# Nanobody mutations at the surface of a Spartinivicinus DUF2750 protein

The covered surface of the target, a DUF2750 domain-containing protein from Spartinivicinus, comprised helices bearing hydrophobic and acidic side chains, an adjoining loop and nearby aromatic strand residues. The binder was a 121-residue nanobody (VHH). All structures and outcomes were computed, and experiments might show different effects.

Target sequence: MQSPLSDDLATIITWPRLKRYCYFFEEAVSTNQVWALFRENWAIEQSNGYHIFPLWPNEAFTTICAVKQWQNFNPIQFNIKTVLGELIPILDNNLWFPSIFQTPFDRGTIINTQLLKDDLLDLM

Starting binder sequence: EVQLVESGGGLVQAGGSLRLSCAASGFLIRLFIMDWYRQAPGKQRVVVASISKEGSTDYSNSVKGRFTISRDNAKNTVYLQMNSLKPEDTAVYYCAAGSTGWIDDENFIYWGQGTQVTVSS

Backbone model:
Amino acid sequence: MQSPLSDDLATIITWPRLKRYCYFFEEAVSTNQVWALFRENWAIEQSNGYHIFPLWPNEAFTTICAVKQWQNFNPIQFNIKTVLGELIPILDNNLWFPSIFQTPFDRGTIINTQLLKDDLLDLM
Amino acid sequence: EVQLVESGGGLVQAGGSLRLSCAASGFLIRLFIMDWYRQAPGKQRVVVASISKEGSTDYSNSVKGRFTISRDNAKNTVYLQMNSLKPEDTAVYYCAAGSTGWIDDENFIYWGQGTQVTVSS
């Protein structure tokens, strides 16, 4: 059965969480793209008392996570200017925490918005 | 694979100098706070030097003025320059990576395997 991802991308989803974390920021800066899931409302998950806002480095990784409760959600792209100027204020106002590059098989790295901002700016 | 590998330890006479290196693979040190810890025989592991992502440094009182931590993000490597070494500095030295902004993974610290420093009288 063929994967919905290319062979290279299918390998990346098997990486340890820390490696996927660094890949996310490198890719986001290189492509000027950050992705999320949306249908009428943003895809939100609860984990250990936190509300989690998942972010992905490209559309393909986002699409494979549009499953179960997010089955009919659509990938939505931000550029970094929009992440910094619009998304981060939304996350802060709702007390939502970004989750960096989860896969169908492993959770993402959950961070505060200041670290999201800092790590994007460090690699720009 | 994620690794931190320390090198540069050895035997040195009191008053001497050593430079430790910590090479990281599988992640980018530029996104992390980097620490040097040491563990003397029969003692707990304690931090001796820390360097933030922005380059700000902090030192334990026992090494302040003698040790210098630095980072080279392009080489993905952290250094500890140890001058005016004393027998009390004898320990296994460990490199560690951490972050203050991670949720759910509080106290997230990656450790190296350590390098022995022995300072003889």

Numbering is sequential along each chain. Initially, the binder's CDR1 lay against the target helices, Lys53 in CDR2 paired with target Asp119, and CDR3 formed backbone hydrogen bonds with target loop residues Ile110 and Asn112. Each design was built from and compared with the best so far, termed the template.

## 1. I103V

Compared with the template, the binder carrying I103V showed essentially no change in predicted affinity. In CDR3, valine kept isoleucine's contacts with target Tyr50, Phe97, Ile110 and Ile111, preserved the backbone hydrogen bond to Ile110, and also touched Asn112. A smaller β-branched side chain apparently sufficed. The template was unchanged.

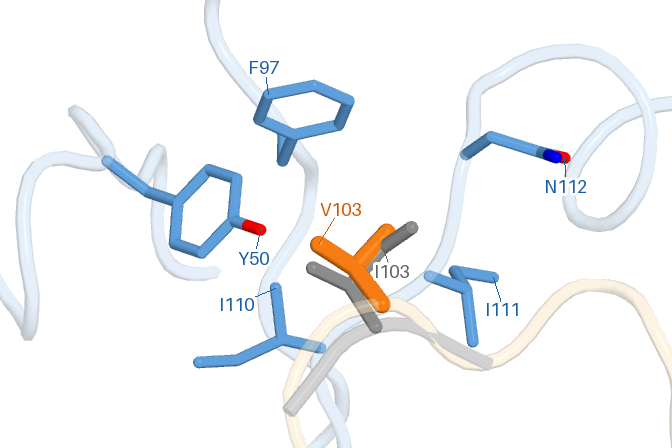
I103V beside target Tyr50, Phe97 and Ile110, with the old side chain gray, the new one orange and target residues blue. Here and below, any dashes link polar atoms that lie close in one sampled model; a bond that most other predictions lack is treated as absent in the text.

## 2. S99Y+D104E

Given S99Y+D104E, predicted binding dropped. In the template's CDR3, Ser99 grazed target Leu115 and Asp104 rested on target Ile110. The mutant could not be placed reliably. Either larger side chain may have fitted poorly, and neither was kept.

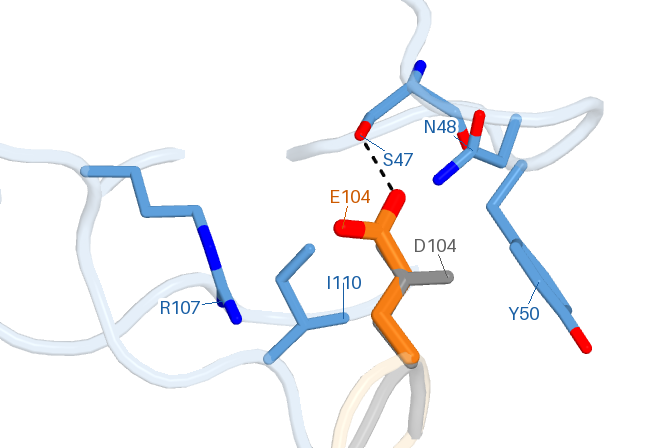
D104E near target Tyr50, Arg107 and Ile110.

## 3. I103V+D104G

I103V+D104G was predicted to make the binder less potent, and was discarded. Both original residues contacted target Ile110, but no dependable mutant pose emerged. Because I103V alone was tolerated, D104G was the likelier cause, perhaps because glycine loosened the backbone beside the hydrogen bond to Ile110.

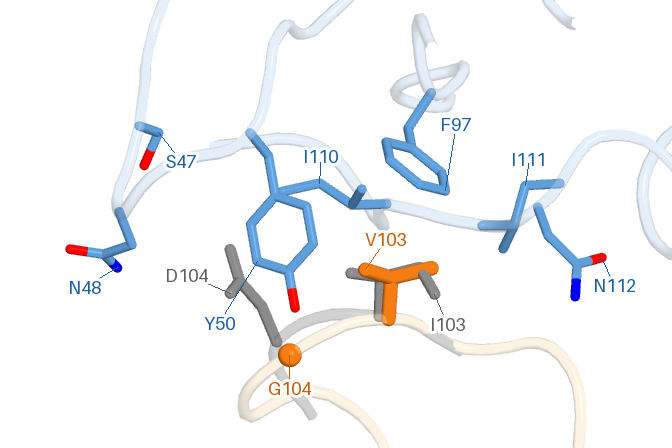
I103V+D104G near target Tyr50, Phe97 and Ile110.

## 4. R30F+F32W+I103F

With R30F+F32W+I103F, predicted affinity was greatly diminished, and the template stood. Binder Arg30 had hydrogen-bonded to the backbone of target Asp122, while Phe32 lay on target Leu18 and Ile103 against target Tyr50 and Phe97. Phenylalanine cannot supply that side-chain hydrogen bond, and added bulk may have crowded the other sites. The pose was too uncertain to tell.

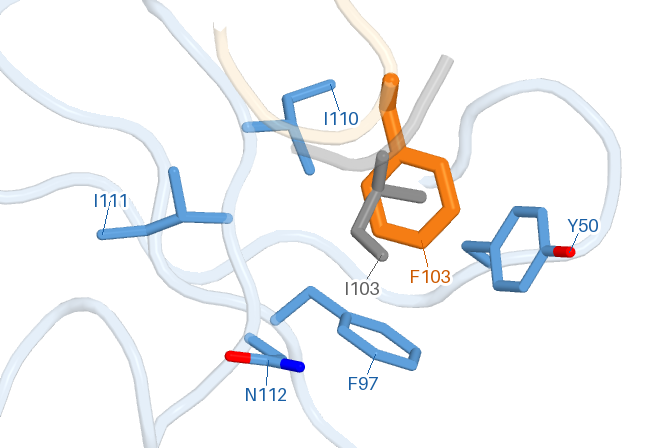
I103F beside target Tyr50, Phe97 and Ile111.

## 5. E54G

The binder carrying E54G showed a gain in predicted affinity and became the template. Neither glutamate nor glycine at this CDR2 position made a lasting target contact, so contacts did not explain the gain. Removing a negative charge near an acidic helix, or freeing the backbone beside binder Lys53, may have helped.

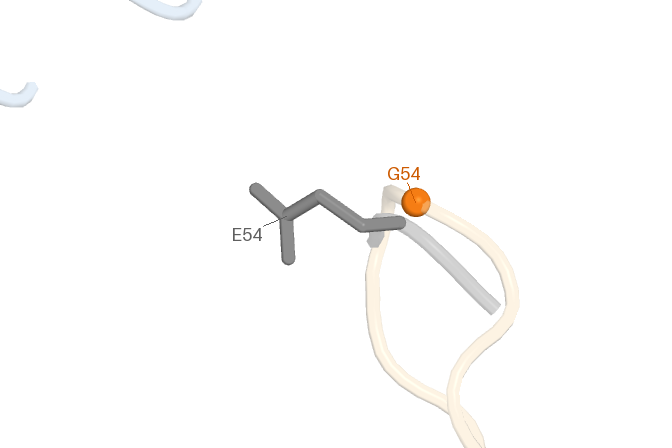
E54G, with no target residue close enough to be drawn.

## 6. L31N+W102Y+I103M

Modelled binding fell sharply with L31N+W102Y+I103M, which was not kept. Binder Leu31 had occupied a largely hydrophobic patch including target Tyr21, Cys22, Phe25 and Leu123. Trp102 had contacted target Leu18, Tyr21, Thr109 and Ile111, with Ile103 alongside on the target loop. Lost nonpolar packing was plausible, but the mutant had no reliable pose and no mutation could be singled out.

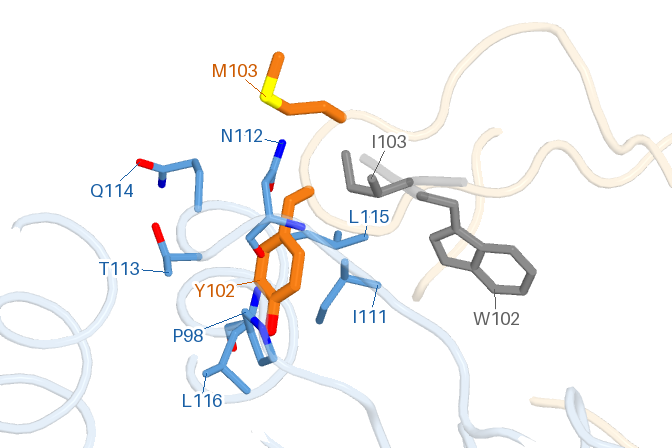
W102Y+I103M laid onto the earlier design's pose, near target Ile111, Asn112 and Leu115.

## 7. G26Y+L28I

G26Y+L28I was predicted to leave the binder about equally potent. In CDR1, Tyr26 lay against target Lys19, which glycine had only brushed, and Ile28 kept leucine's contacts with target Cys22 and Glu26. Binder Phe108 also reached target Leu18. The added contacts brought no evident benefit, and the template stayed.

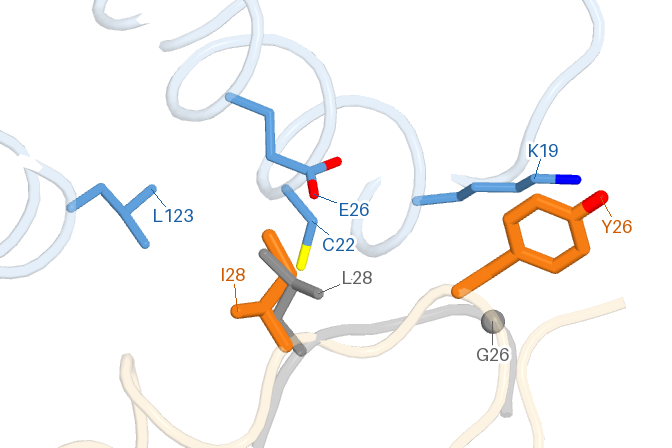
G26Y+L28I beside target Lys19, Cys22 and Glu26.

## 8. L28F+K53R+W102F

With L28F+K53R+W102F, predicted affinity improved greatly, and all three mutations entered the template. Phe28 still touched target Cys22 and Glu26. Arg53, like the template's lysine, formed salt bridges with target Asp119 and Asp122. Phe102 kept target Tyr21, Thr109 and Ile111 while exchanging Leu18 for Leu115. Elsewhere, binder Ile103 gained target Asn112 and binder Arg30 lost target Leu123.

The smaller ring may have seated better between helices and loop, and arginine's broad guanidinium group may have spanned the carboxylates more easily. This design alone could not divide the credit.

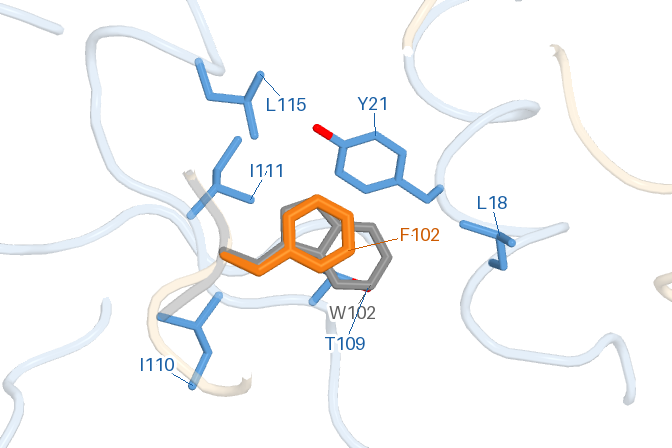
W102F among target Leu18, Tyr21, Ile111 and Leu115.

## 9. F28W+R30N+F32D

Relative to the template, the binder carrying F28W+R30N+F32D showed a large loss of predicted affinity and was set aside. The original CDR1 residues had engaged target Cys22 and Glu26, the Asp122 backbone, and Leu18, respectively. Placement of the mutant was uncertain. Asparagine may have lacked arginine's reach, and aspartate would be a poor partner for leucine.

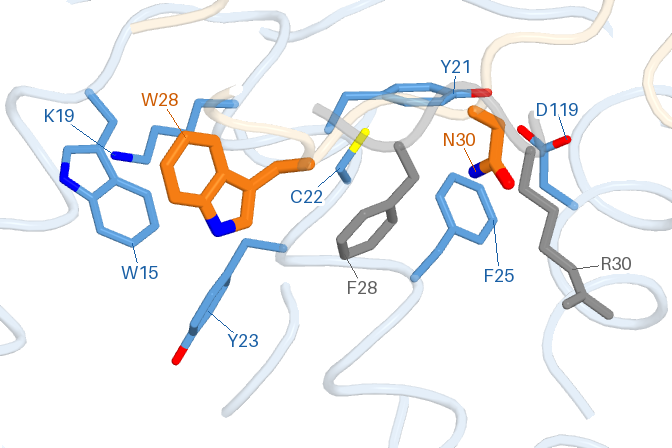
F28W+R30N laid onto the earlier design's pose, near target Lys19, Cys22 and Phe25.

## 10. F102W

Given the reversion F102W, computed binding dropped. Tryptophan regained target Leu18 but lost Tyr21 and Leu115. This single change supported a contribution from W102F in design 8 and suggested that the site suited a compact ring. Phe102 was retained.

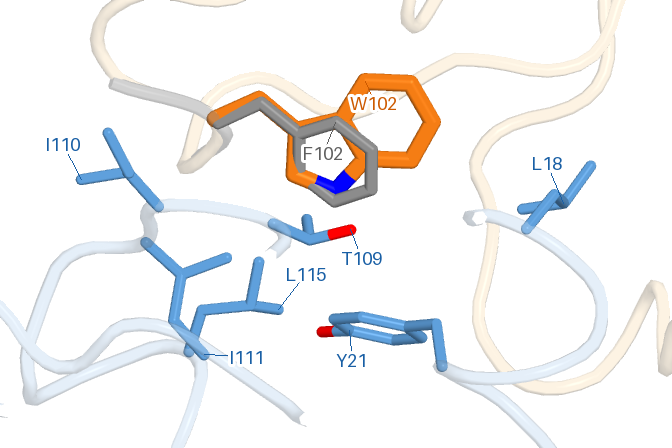
F102W among target Leu18, Tyr21, Ile111 and Leu115.

## 11. R53W

R53W was predicted to render the binder far less potent. Arg53 had paired with target Asp119 and Asp122, whereas the mutant yielded no trustworthy pose. A bulky, neutral indole cannot form salt bridges, which probably accounted for the loss. Arg53 stayed.

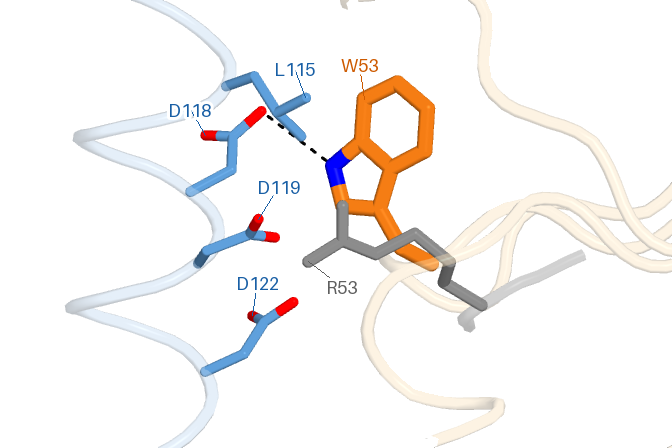
R53W near target Asp118, Asp119 and Asp122.

## 12. L31Y+F108I

With L31Y+F108I, predicted affinity was severely diminished, and neither mutation was kept. Binder Leu31 had contacted target Asp119 and Leu123, and Phe108 in CDR3 had covered target Leu18. Crowding at the first site or reduced packing at the second was possible, but the complex could not be modelled with confidence.

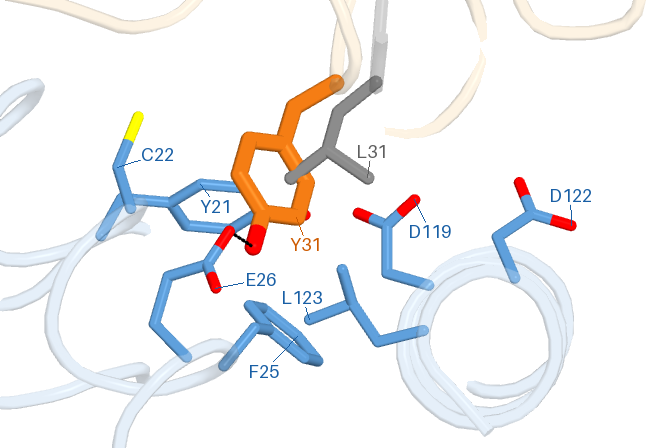
L31Y near target Tyr21, Asp119 and Leu123.

## 13. L31Y

The binder carrying L31Y alone showed a large loss of predicted affinity. Tyrosine kept leucine's contacts, added target Tyr21, Cys22 and Phe25, and hydrogen-bonded to Glu26. Binder Arg30 regained target Leu123, but Arg53 lost its salt bridge to target Asp122. Although it touched more of the target, the larger ring may have strained the neighbouring interface. Leu31 was retained.

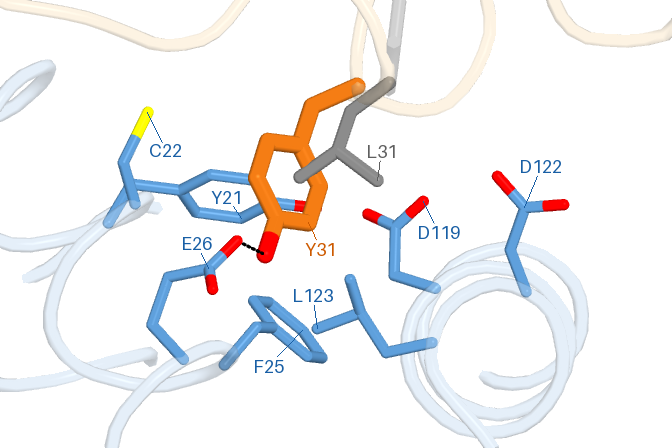
L31Y among target Tyr21, Phe25, Glu26 and Asp122.

## 14. F28W+L31Y+I103H

Predicted binding declined with F28W+L31Y+I103H, and the template stood. Trp28 hydrogen-bonded to target Glu26 and Tyr31 lay against target Tyr21, Cys22, Phe25 and Asp119. His103, however, only skimmed target Tyr50, losing isoleucine's packing and backbone hydrogen bond. The binder shifted, and its Arg30 and Arg53 both lost their bonds to target Asp122. New helix contacts apparently did not offset these losses.

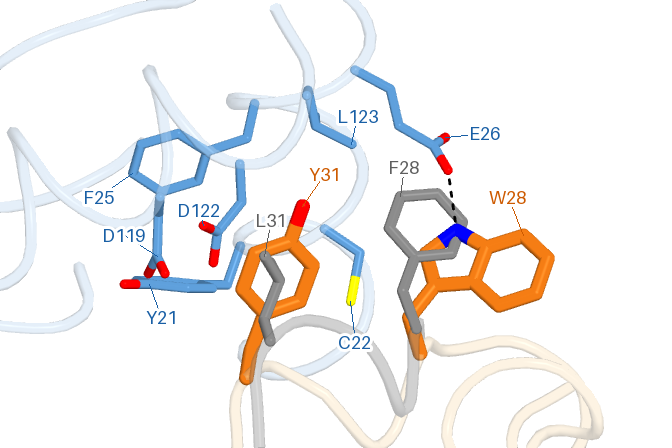
F28W+L31Y near target Cys22, Phe25 and Glu26.

## 15. D104L

D104L was predicted to make the binder less potent, and was rejected. In this template, Asp104 formed a salt bridge with target Arg107 and touched Ile110. Leucine kept Ile110 and added target Asn48 and Tyr50. Binder Asp105 took over the salt bridge, while Ile103 lost target Asn112. The extra packing seemed an inadequate substitute for a short acidic side chain.

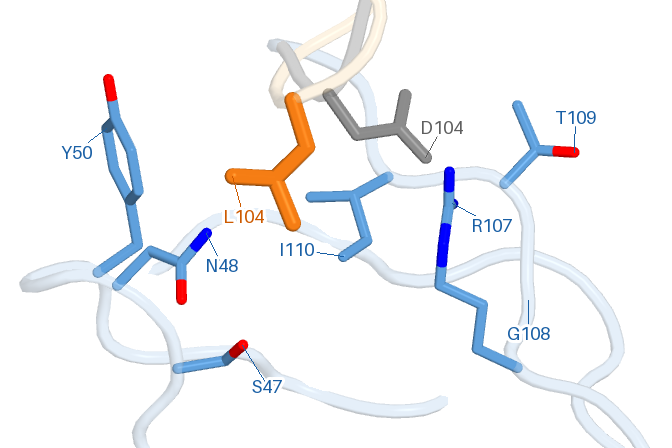
D104L beside target Asn48, Tyr50, Arg107 and Ile110.

## 16. T100D+D104F+F108Y

With T100D+D104F+F108Y, modelled affinity was diminished, leaving the template unchanged. Position 100 in CDR3 made no persistent contact before or after. Phe104 spread over target Ser47, Asn48, Tyr50, Ile52 and Ile110, leaving Arg107 to binder Asp105. Tyr108 lost target Leu18, which binder Ile109 picked up. The result fitted a preference for Asp104, although the other mutations may have contributed.

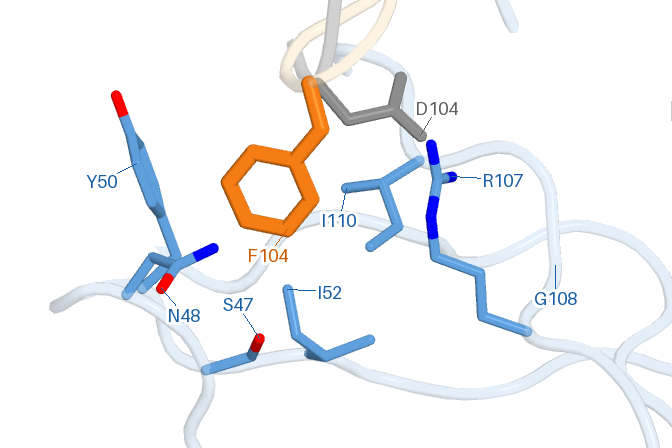
D104F beside target Ser47, Tyr50, Ile52 and Arg107.

## 17. F28L+G98R

Compared with the template, the binder carrying F28L+G98R showed a gain in predicted affinity, and both mutations were adopted. Leu28 kept target Cys22 and Glu26 and added Leu123, which binder Arg30 also regained. Position 98 in CDR3 had no stable target contact as either residue. Better CDR1 packing or an indirect effect of arginine on loop shape or charge was possible, but neither mutation was tested alone.

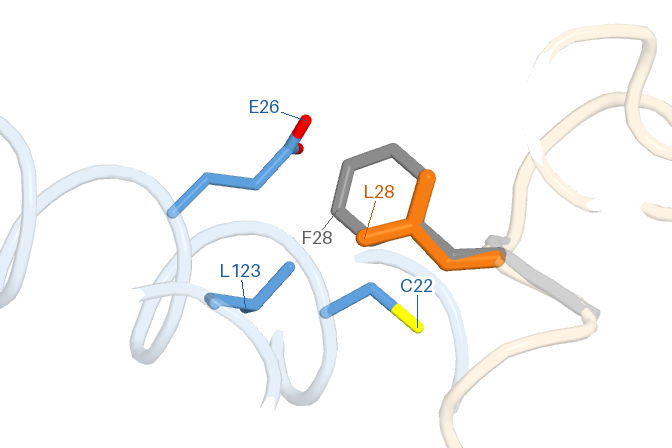
F28L beside target Cys22, Glu26 and Leu123.

## The resulting binder and the target's preferences

Design 17 was the best overall, with a confidently modelled interface and far better predicted binding than the start. Position 28 had returned to leucine, leaving the net mutations K53R+E54G+G98R+W102F.

Final binder sequence: EVQLVESGGGLVQAGGSLRLSCAASGFLIRLFIMDWYRQAPGKQRVVVASISRGGSTDYSNSVKGRFTISRDNAKNTVYLQMNSLKPEDTAVYYCAARSTGFIDDENFIYWGQGTQVTVSS

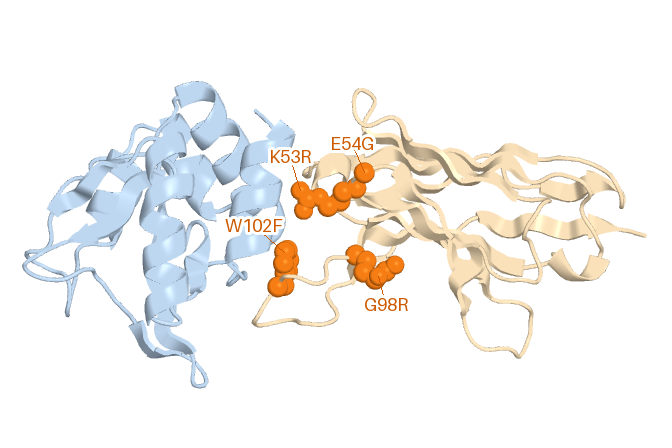
The final complex, with the target pale blue, the binder pale orange and side chains differing from the start as orange spheres.

Along the target loop, the predictions favored backbone hydrogen bonds from binder Gly101 and Ile103, a compact aromatic ring at 102 between target Tyr21 and Leu115, a β-branched aliphatic residue at 103, and aspartate at 104 facing target Arg107. On the helices, they favored a positive charge at 53 for target Asp119 and Asp122, and leucine at 31. The best design also retained Leu28, Arg30 bonded to the target backbone, and Phe27, Phe32 and Phe108 around target Leu18, although none was tested singly. Gly54 helped without a steady contact, and Arg98 may have done so.

The predictions disfavored tyrosine at 31, tryptophan at 53 or 102, and every design that replaced Asp104. Side chains that merely touched more of this target often fared worse, suggesting that matching size and charge mattered more.